A binder to the PA2169 family four-helix-bundle protein from Flavobacterium sp. faced a mixed chemical problem. The largely helical site set acidic and basic side chains among leucines, a methionine and a valine. Covering nonpolar groups is generally favorable, but taking water away from the charges beside them is costly unless they gain new partners. All structures and binding effects described here were computed, and none was tested by experiment.

The target sequence was: MDIEKTIEAFNSLIVINNDRIEGYKTAEAEAKETDLKMLFSDFMETSVQNRKELVAEVKRLDGTPDEGTRVTGKFFRVWMDVKASFTGNDRKAILESCEYGENVILDNYKNILIQDHQDTNSVEQDLLNKQYALLKVDHDKVKQLIEAIEHEKRLTE

The starting nanobody (VHH) was: EVQLVESGGGVVQPGGSLRLSCAASGFDLSMYTMSWVRQAPGKGPEWVSRINRSGSSTYYADSVKGRFTISRDNSKNTLYLQMNSLRPEDTALYYCARWYGFEVPIESSSQGTLVTVSS

Folding the sequences together gives this model.
């Protein structure tokens, strides 16, 4: 991937990590359960670190980092608000909203990694693979919590 | 294959101290928020403490706050629990787990380390 396309791709990931931070800030404020609040704080920390690394790389490539949020930042926050409002703080509904948002950011990373497939041992590809792996761990946490709720429901049926 | 091996348990008098260790293998500990969970005889599991990936954020059950300290050394793939001012009610099998919330059960690969506090 050439340098200009790399800067464009990294800026798109800066924006979606910003969106994720704002979305989980909203989710943390809406959650009443302490473990969900801590989970959402952990997720924000993942994206804060990811953003920092992406900004540094864009600067190293002589690009201009995208500092703002775009309409998609409101997507994460609005989605969490809408689900929480309709369900009255339903733990499963909140977690399903999280999983939806996690799939969006994972797909963005995967699409960029597929496009940059030809570069071997590149610093950029190693960085994106690391960030994808951390986001995948966060996504797996949400899946485990949803499965725990579904398992409990099966036991009461 | 994911494995968690706890150690450092033993018999101690009330007011005493112990340091528990949890050695992880088959996965990178640094990618996970980690927790300590304990199970007293005849009781269900009780969450004790958690620590985020970097170690910058810790949280404790009210029953152990101020007496226990969770820590991690990611370079050694190891989690720790320093237990001070031990009480008879701290008697339990202690195990570490990847943290997925307070309600998620113990890792199937964890065997635990026994702590007995008795005079």
């Amino acid at each position: 991937m050439d340098i200009e396309k790399t800067i464009e791709a990294f800026n798109s990931l800066i924006v979606i990590n910003n969106d994720r931070i704002e979305g989980y800030k909203t989710a943390e404020a809406e959650a009443k359960e302490t473990d969900l609040k801590m989970l959402f704080s952990d997720f924000m920390e993942t994206s804060v670190q990811n953003r920092k690394e992406l900004v540094a790389e864009v600067k190293r490539l002589d690009g201009t980092p995208d500092e703002g949020t775009r309409v998609t930042g409101k997507f994460f926050r609005v989605w969490m608000d809408v689900k929480a409002s309709f369900t009255g703080n339903d733990r499963k509904a909140i977690l399903e909203s999280c999983e939806y948002g996690e799939n969006v950011i994972l797909d963005n990373y995967k699409n960029i990694l597929i496009q940059d497939h030809q570069d071997t041992n590149s610093v950029e590809q190693d960085l994106l693979n690391k960030q994808y792996a951390l986001l995948k761990v966060d996504h797996d946490k949400v899946k485990q919590l949803i499965e725990a709720i579904e398992h409990e429901k099966r036991l009461t049926e | 294959e994911v494995q968690l091996v706890e150690s450092g348990g033993g018999v101690v008098q009330p007011g005493g101290s112990l340091r528990l260790s949890c050695a992880a293998s088959g996965f990178d500990l640094s990618m996970y928020t980690m927790s300590w969970v304990r199970q007293a005889p005849g009781k269900g599991p009780e969450w004790v403490s958690r620590i985020n990936r970097s170690g910058s954020s810790t949280y404790y059950a009210d029953s152990v706050k101020g007496r226990f300290t969770i820590s991690r050394d990611n370079s050694k793939n190891t989690l720790y629990l320093q237990m001070n001012s031990l009480r008879p009610e701290d008697t339990a099998l202690y195990y570490c787990a990847r943290w997925y919330g307070f309600e998620v059960p113990i890792e199937s690969s964890s065997q635990g380390t026994l702590v007995t506090v008795s005079s």

Residues were numbered sequentially along each chain, without an antibody numbering scheme. Each trial was built on and compared with the baseline, the best design up to that point.

The first trial, Met31Ile+Tyr100Trp, ranked far lower than the starting design. Binder Met31 had lain against target Ala133, Leu134 and Val137, and the shorter, branched isoleucine lost Ala133. Tryptophan at 100 kept the tyrosine's contacts with target Lys141 and Gln144 and added Asp140. Either the lost nonpolar contact or a bulkier ring beside charged groups could have been responsible, and both mutations were discarded.

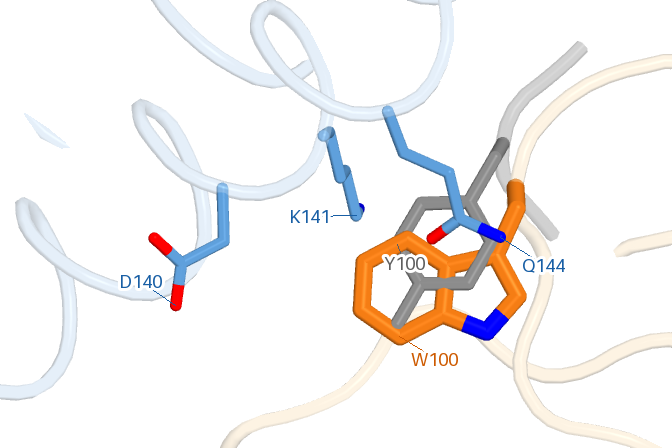
Tyr100Trp is shown with the old side chain in gray, the new one in orange, and target Asp140, Lys141 and Gln144 in blue. Here and below, any dashes link polar atoms that lie close in one sampled model; a bond that most other predictions lack is treated as absent in the text.

Tyr100Val gave a better predicted binder. Valine still touched target Lys141 and Gln144 and also reached Leu145. A compact aliphatic group may have fitted beside that leucine more easily than a large aromatic ring. Val100 became part of the baseline.

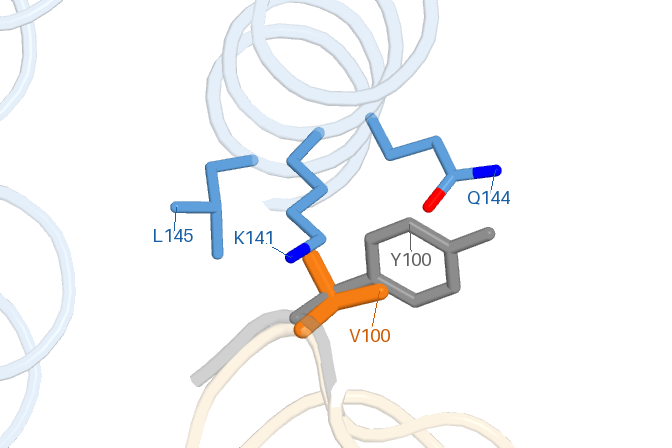
Tyr100Val is shown beside target Lys141, Gln144 and Leu145.

Gly101Leu+Val104Glu was computed to be unfavorable. Binder Gly101 had only grazed target Asp35, whereas leucine lay against Asp35, Lys141 and Leu145. Position 104, previously without a lasting contact, gained a salt bridge to target Lys141 and touched Leu145. Nearby, binder Trp99 traded target Met38 for Val137, Asp138 and Lys141, and binder Val100 lost target Gln144. This rearrangement may have cost more than the new contacts returned, and the pair was dropped.

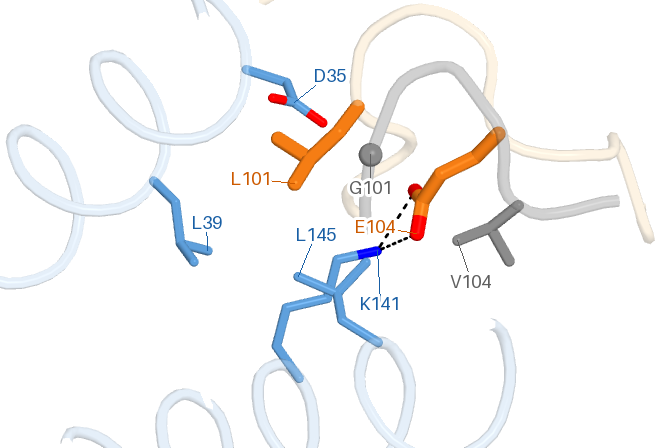
Gly101Leu+Val104Glu is shown with target Asp35, Leu39, Lys141 and Leu145.

With Phe102Tyr, the design was expected to be a much weaker binder. Phenylalanine had rested on target Thr34, Asp35 and Met38. Tyrosine lost Met38, and binder Val100 lost target Leu145. Accommodating the added hydroxyl apparently pulled this version of the loop away from nonpolar partners, so the baseline stood.

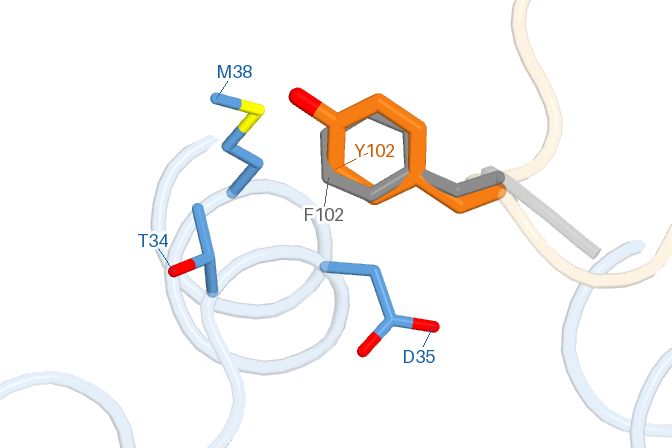
Phe102Tyr is shown near target Thr34, Asp35 and Met38.

Ser56Asp left the ranking about the same and was not adopted. The serine's hydrogen bond to target Glu45 gave way to two negative charges close together. That would ordinarily be unfavorable, so the contacts did not explain the tolerance.

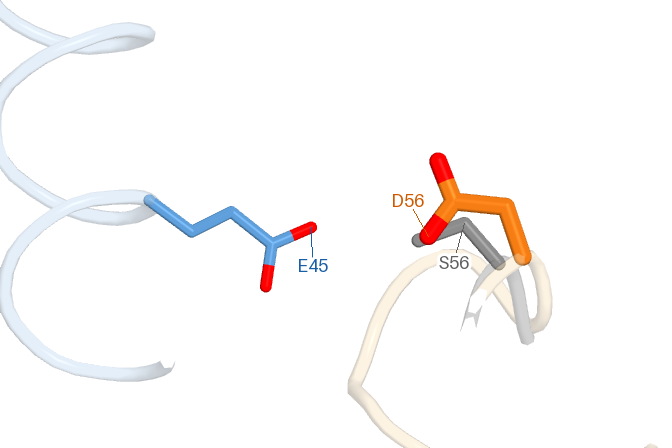
Ser56Asp is shown next to target Glu45.

Gly101Ile made the design far less likely to bind, by the model. Where glycine had brushed target Asp35, isoleucine found no consistent partner. Binder Trp99 again left target Met38, this time for Val137 and Lys141, and binder Ser56 lost its hydrogen bond to target Glu45. The similar shift in the Leu101 variant suggested that a bulky, branched side chain here disturbed the neighboring tryptophan. The mutation was rejected.

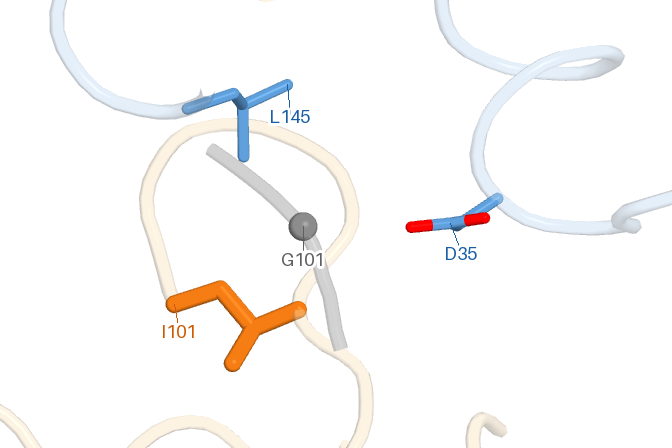
Gly101Ile is shown with target Asp35 and Leu145.

Arg53Trp ranked far lower and was set aside. The arginine had formed a salt bridge with target Asp138, hydrogen-bonded to Thr46 and the backbone of Leu134, and lain against Leu134 as well. Although it sat near the like charge of target Lys141, these interactions probably outweighed any repulsion. Tryptophan lacks the charge and most of the hydrogen-bond donors, and the variant could not be placed reliably on the target.

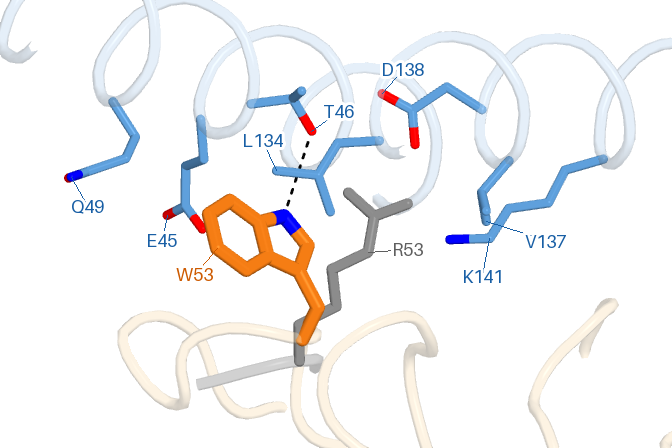
Arg53Trp is shown among target residues including Thr46, Leu134, Asp138 and Lys141.

Trp99Gln produced a much poorer predicted binder. In the baseline, the indole ring covered target Asp35 and Met38, while the glutamine variant had no trustworthy bound position. A smaller, polar side chain presumably could not replace that broad surface, and Trp99 stayed.

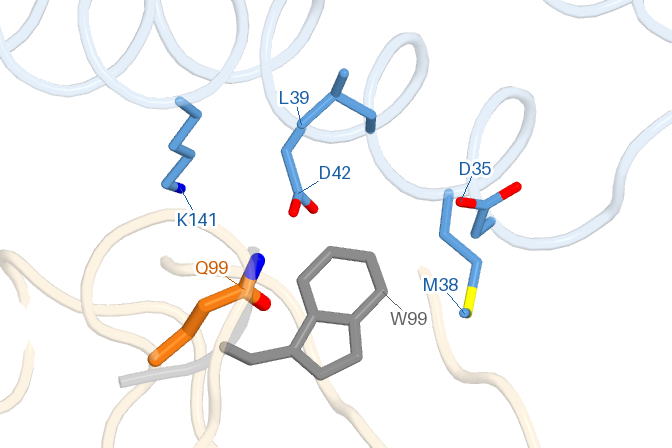
Trp99Gln is shown with target Asp35, Met38, Leu39, Asp42 and Lys141.

Asn52Leu was computed to be strongly unfavorable. Asparagine had hydrogen-bonded to target Glu45, which the similarly sized leucine side chain cannot do. The variant's placement was uncertain, but leaving a carboxylate beside hydrocarbon was a plausible cause. Asn52 was retained.

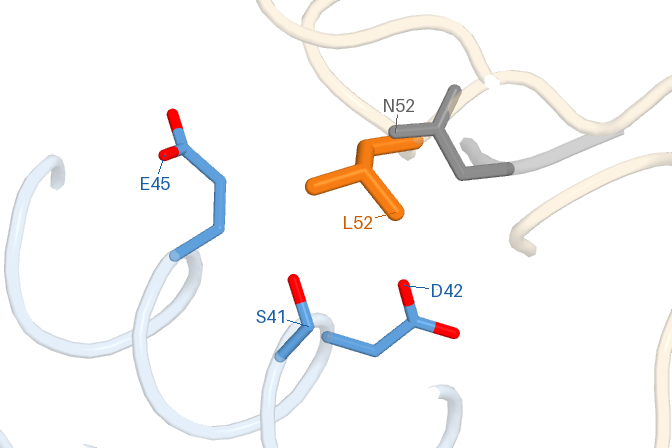
Asn52Leu is shown beside target Ser41, Asp42 and Glu45.

The Arg53Phe variant was expected to bind far more weakly and was discarded. No dependable complex emerged, and a phenyl ring could supply none of arginine's polar bonds to target Thr46, Leu134 and Asp138. Together with the tryptophan result, this suggested that aromatic bulk was no substitute for a flexible, positive donor.

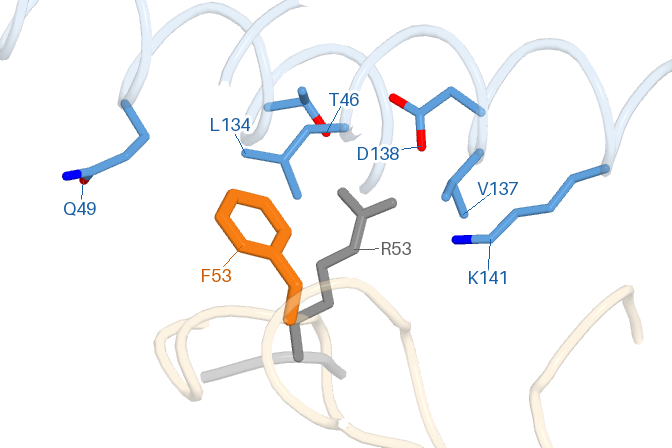
Arg53Phe is shown among target residues including Thr46, Leu134 and Asp138.

Tyr32Val ranked far below the baseline. Tyrosine had leaned on target Val137, and with valine the binding arrangement became uncertain. The shorter side chain may have failed to reach, or the ring may have supported the binder's own loop. So modest a contact did not by itself explain the size of the loss. Tyr32 remained.

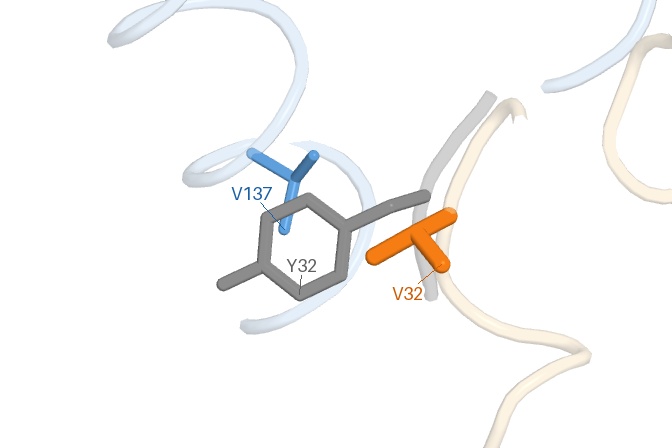
Tyr32Val is shown next to target Val137.

Ser56Gly was about as likely to bind as the baseline, by the model, and was not carried forward. Glycine gave up the hydrogen bond to target Glu45 and made no stable contact in its place. As with aspartate, that bond appeared dispensable, whereas replacing binder Asn52, which engaged the same glutamate, had been costly.

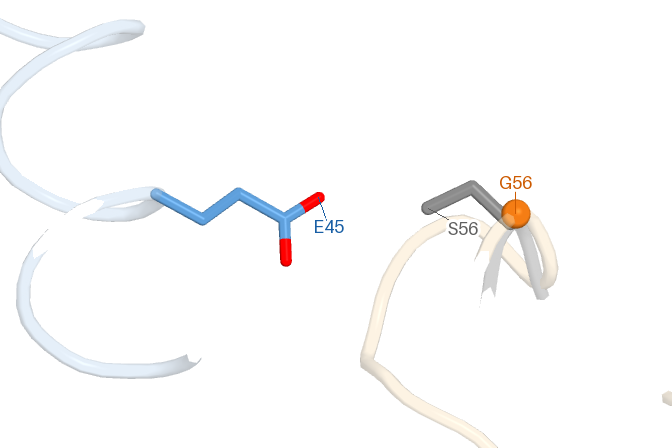
Ser56Gly is shown with target Glu45.

Gly101Pro+Phe102Tyr ranked higher and became the new baseline. In place of glycine's faint contact with target Asp35, proline nestled against Leu39, Lys141 and Leu145. Tyrosine left the phenylalanine's partners Thr34 and Met38, lay against target Glu33, Asp35 and Arg91, hydrogen-bonded to Glu33, and made a backbone hydrogen bond with Asp35. Binder Val100 lost target Gln144 and Leu145, while binder Arg53 was no longer close to target Lys141.

Phe102Tyr alone had ranked far lower on the same baseline, so its effect depended on its neighbor. Proline restricts the backbone and may have shaped the loop to present the tyrosine differently, without drawing binder Trp99 off target Met38 as happened in the leucine and isoleucine variants. Proline was not tried alone, so the gain belonged to the pair.

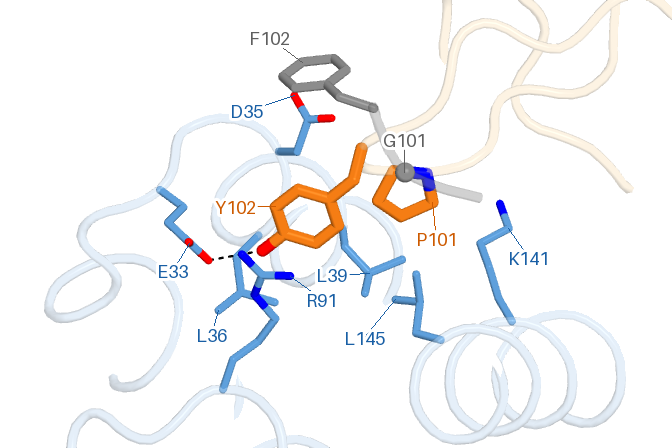
Gly101Pro+Phe102Tyr is shown with target residues including Glu33, Asp35, Leu39, Arg91, Lys141 and Leu145.

Tyr102Glu yielded a poorer predicted binder. The backbone hydrogen bond with target Asp35 survived, but the ring's packing and the bond to Glu33 disappeared, and binder Pro101 lost target Leu39. Binder Glu103 gained a salt bridge to target Arg91 and touched Ile149, yet both it and the new Glu102 sat near the negative target Asp35. Repulsion and lost packing probably outweighed the gains, and tyrosine was kept.

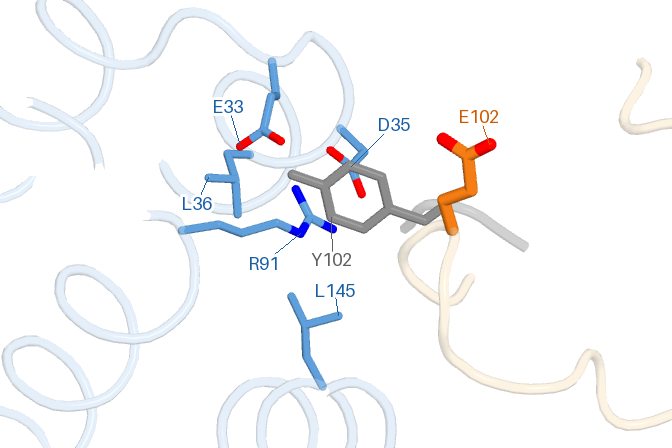
Tyr102Glu is shown with target Glu33, Asp35, Leu36, Arg91 and Leu145.

Arg53Ile+Ser54Arg was computed to be highly unfavorable. The pair removed both the arginine that engaged target Thr46, Leu134 and Asp138 and the serine that hydrogen-bonded to target Glu45, and no convincing bound arrangement was found. An arginine one position along evidently did not compensate, although the two effects could not be separated. Neither mutation was kept.

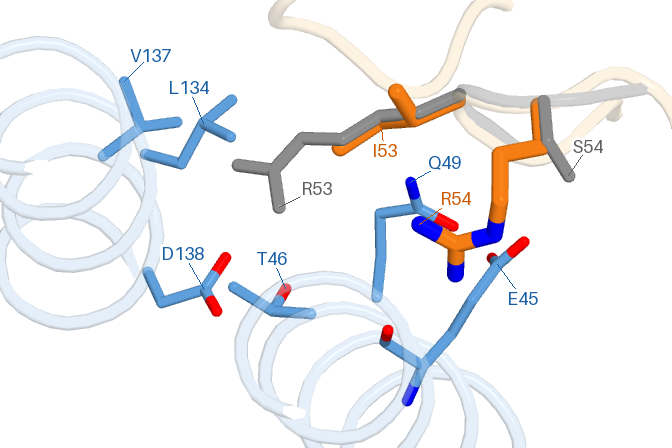
Arg53Ile+Ser54Arg is shown laid onto the earlier design's pose, near target residues including Glu45, Thr46, Leu134 and Asp138.

Met31Leu+Thr33Ser ranked lower, leaving the baseline unchanged. Leucine kept target Leu134 but exchanged Ala133 for Val137, while serine preserved the threonine's hydrogen bond to target Asp42. Both replacements of binder Met31 had thus lost Ala133, hinting that methionine's reach mattered. Neither was tested alone, however, and here the missing threonine methyl group could also have contributed.

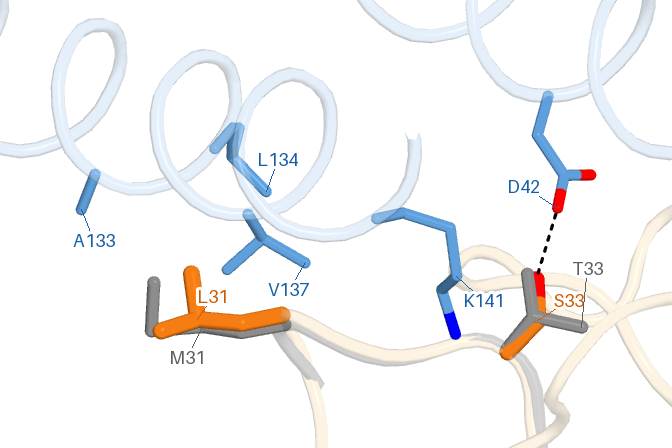
Met31Leu+Thr33Ser is shown with target Asp42, Ala133, Leu134, Val137 and Lys141.

The best design overall carried Tyr100Val+Gly101Pro+Phe102Tyr, ranked far higher than the start, and had a confidently predicted interface.

Its sequence was: EVQLVESGGGVVQPGGSLRLSCAASGFDLSMYTMSWVRQAPGKGPEWVSRINRSGSSTYYADSVKGRFTISRDNSKNTLYLQMNSLRPEDTALYYCARWVPYEVPIESSSQGTLVTVSS

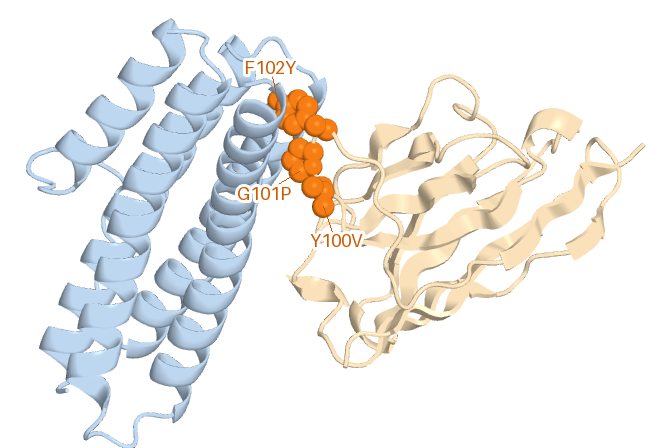
The final complex is shown with the target in pale blue, the binder in pale orange, and the side chains that differ from the start as orange spheres.

The predictions favored a binder that met the target's acids with positive charges and hydrogen-bond donors. Binder Arg53, paired with target Asp138, and binder Asn52, bonded to target Glu45, had the clearest support. Binder Thr33 and Arg50 also engaged target Asp42, and binder Ser54 engaged target Glu45, though none was probed alone. For nonpolar contact, the predictions favored binder Trp99 over target Met38 and Leu39, binder Tyr32 against target Val137 and, less certainly, binder Met31 on target Ala133 and Leu134. In the loop after Trp99, they preferred a compact valine at 100, followed by proline and tyrosine together.

The changes to avoid, by the model, were nonpolar replacements at binder positions 52 and 53, loss of the rings at 32 and 99, bulky branched residues at 101, glutamate at 102, and tyrosine at 102 without the preceding proline. Position 56 accepted aspartate or glycine with little predicted effect.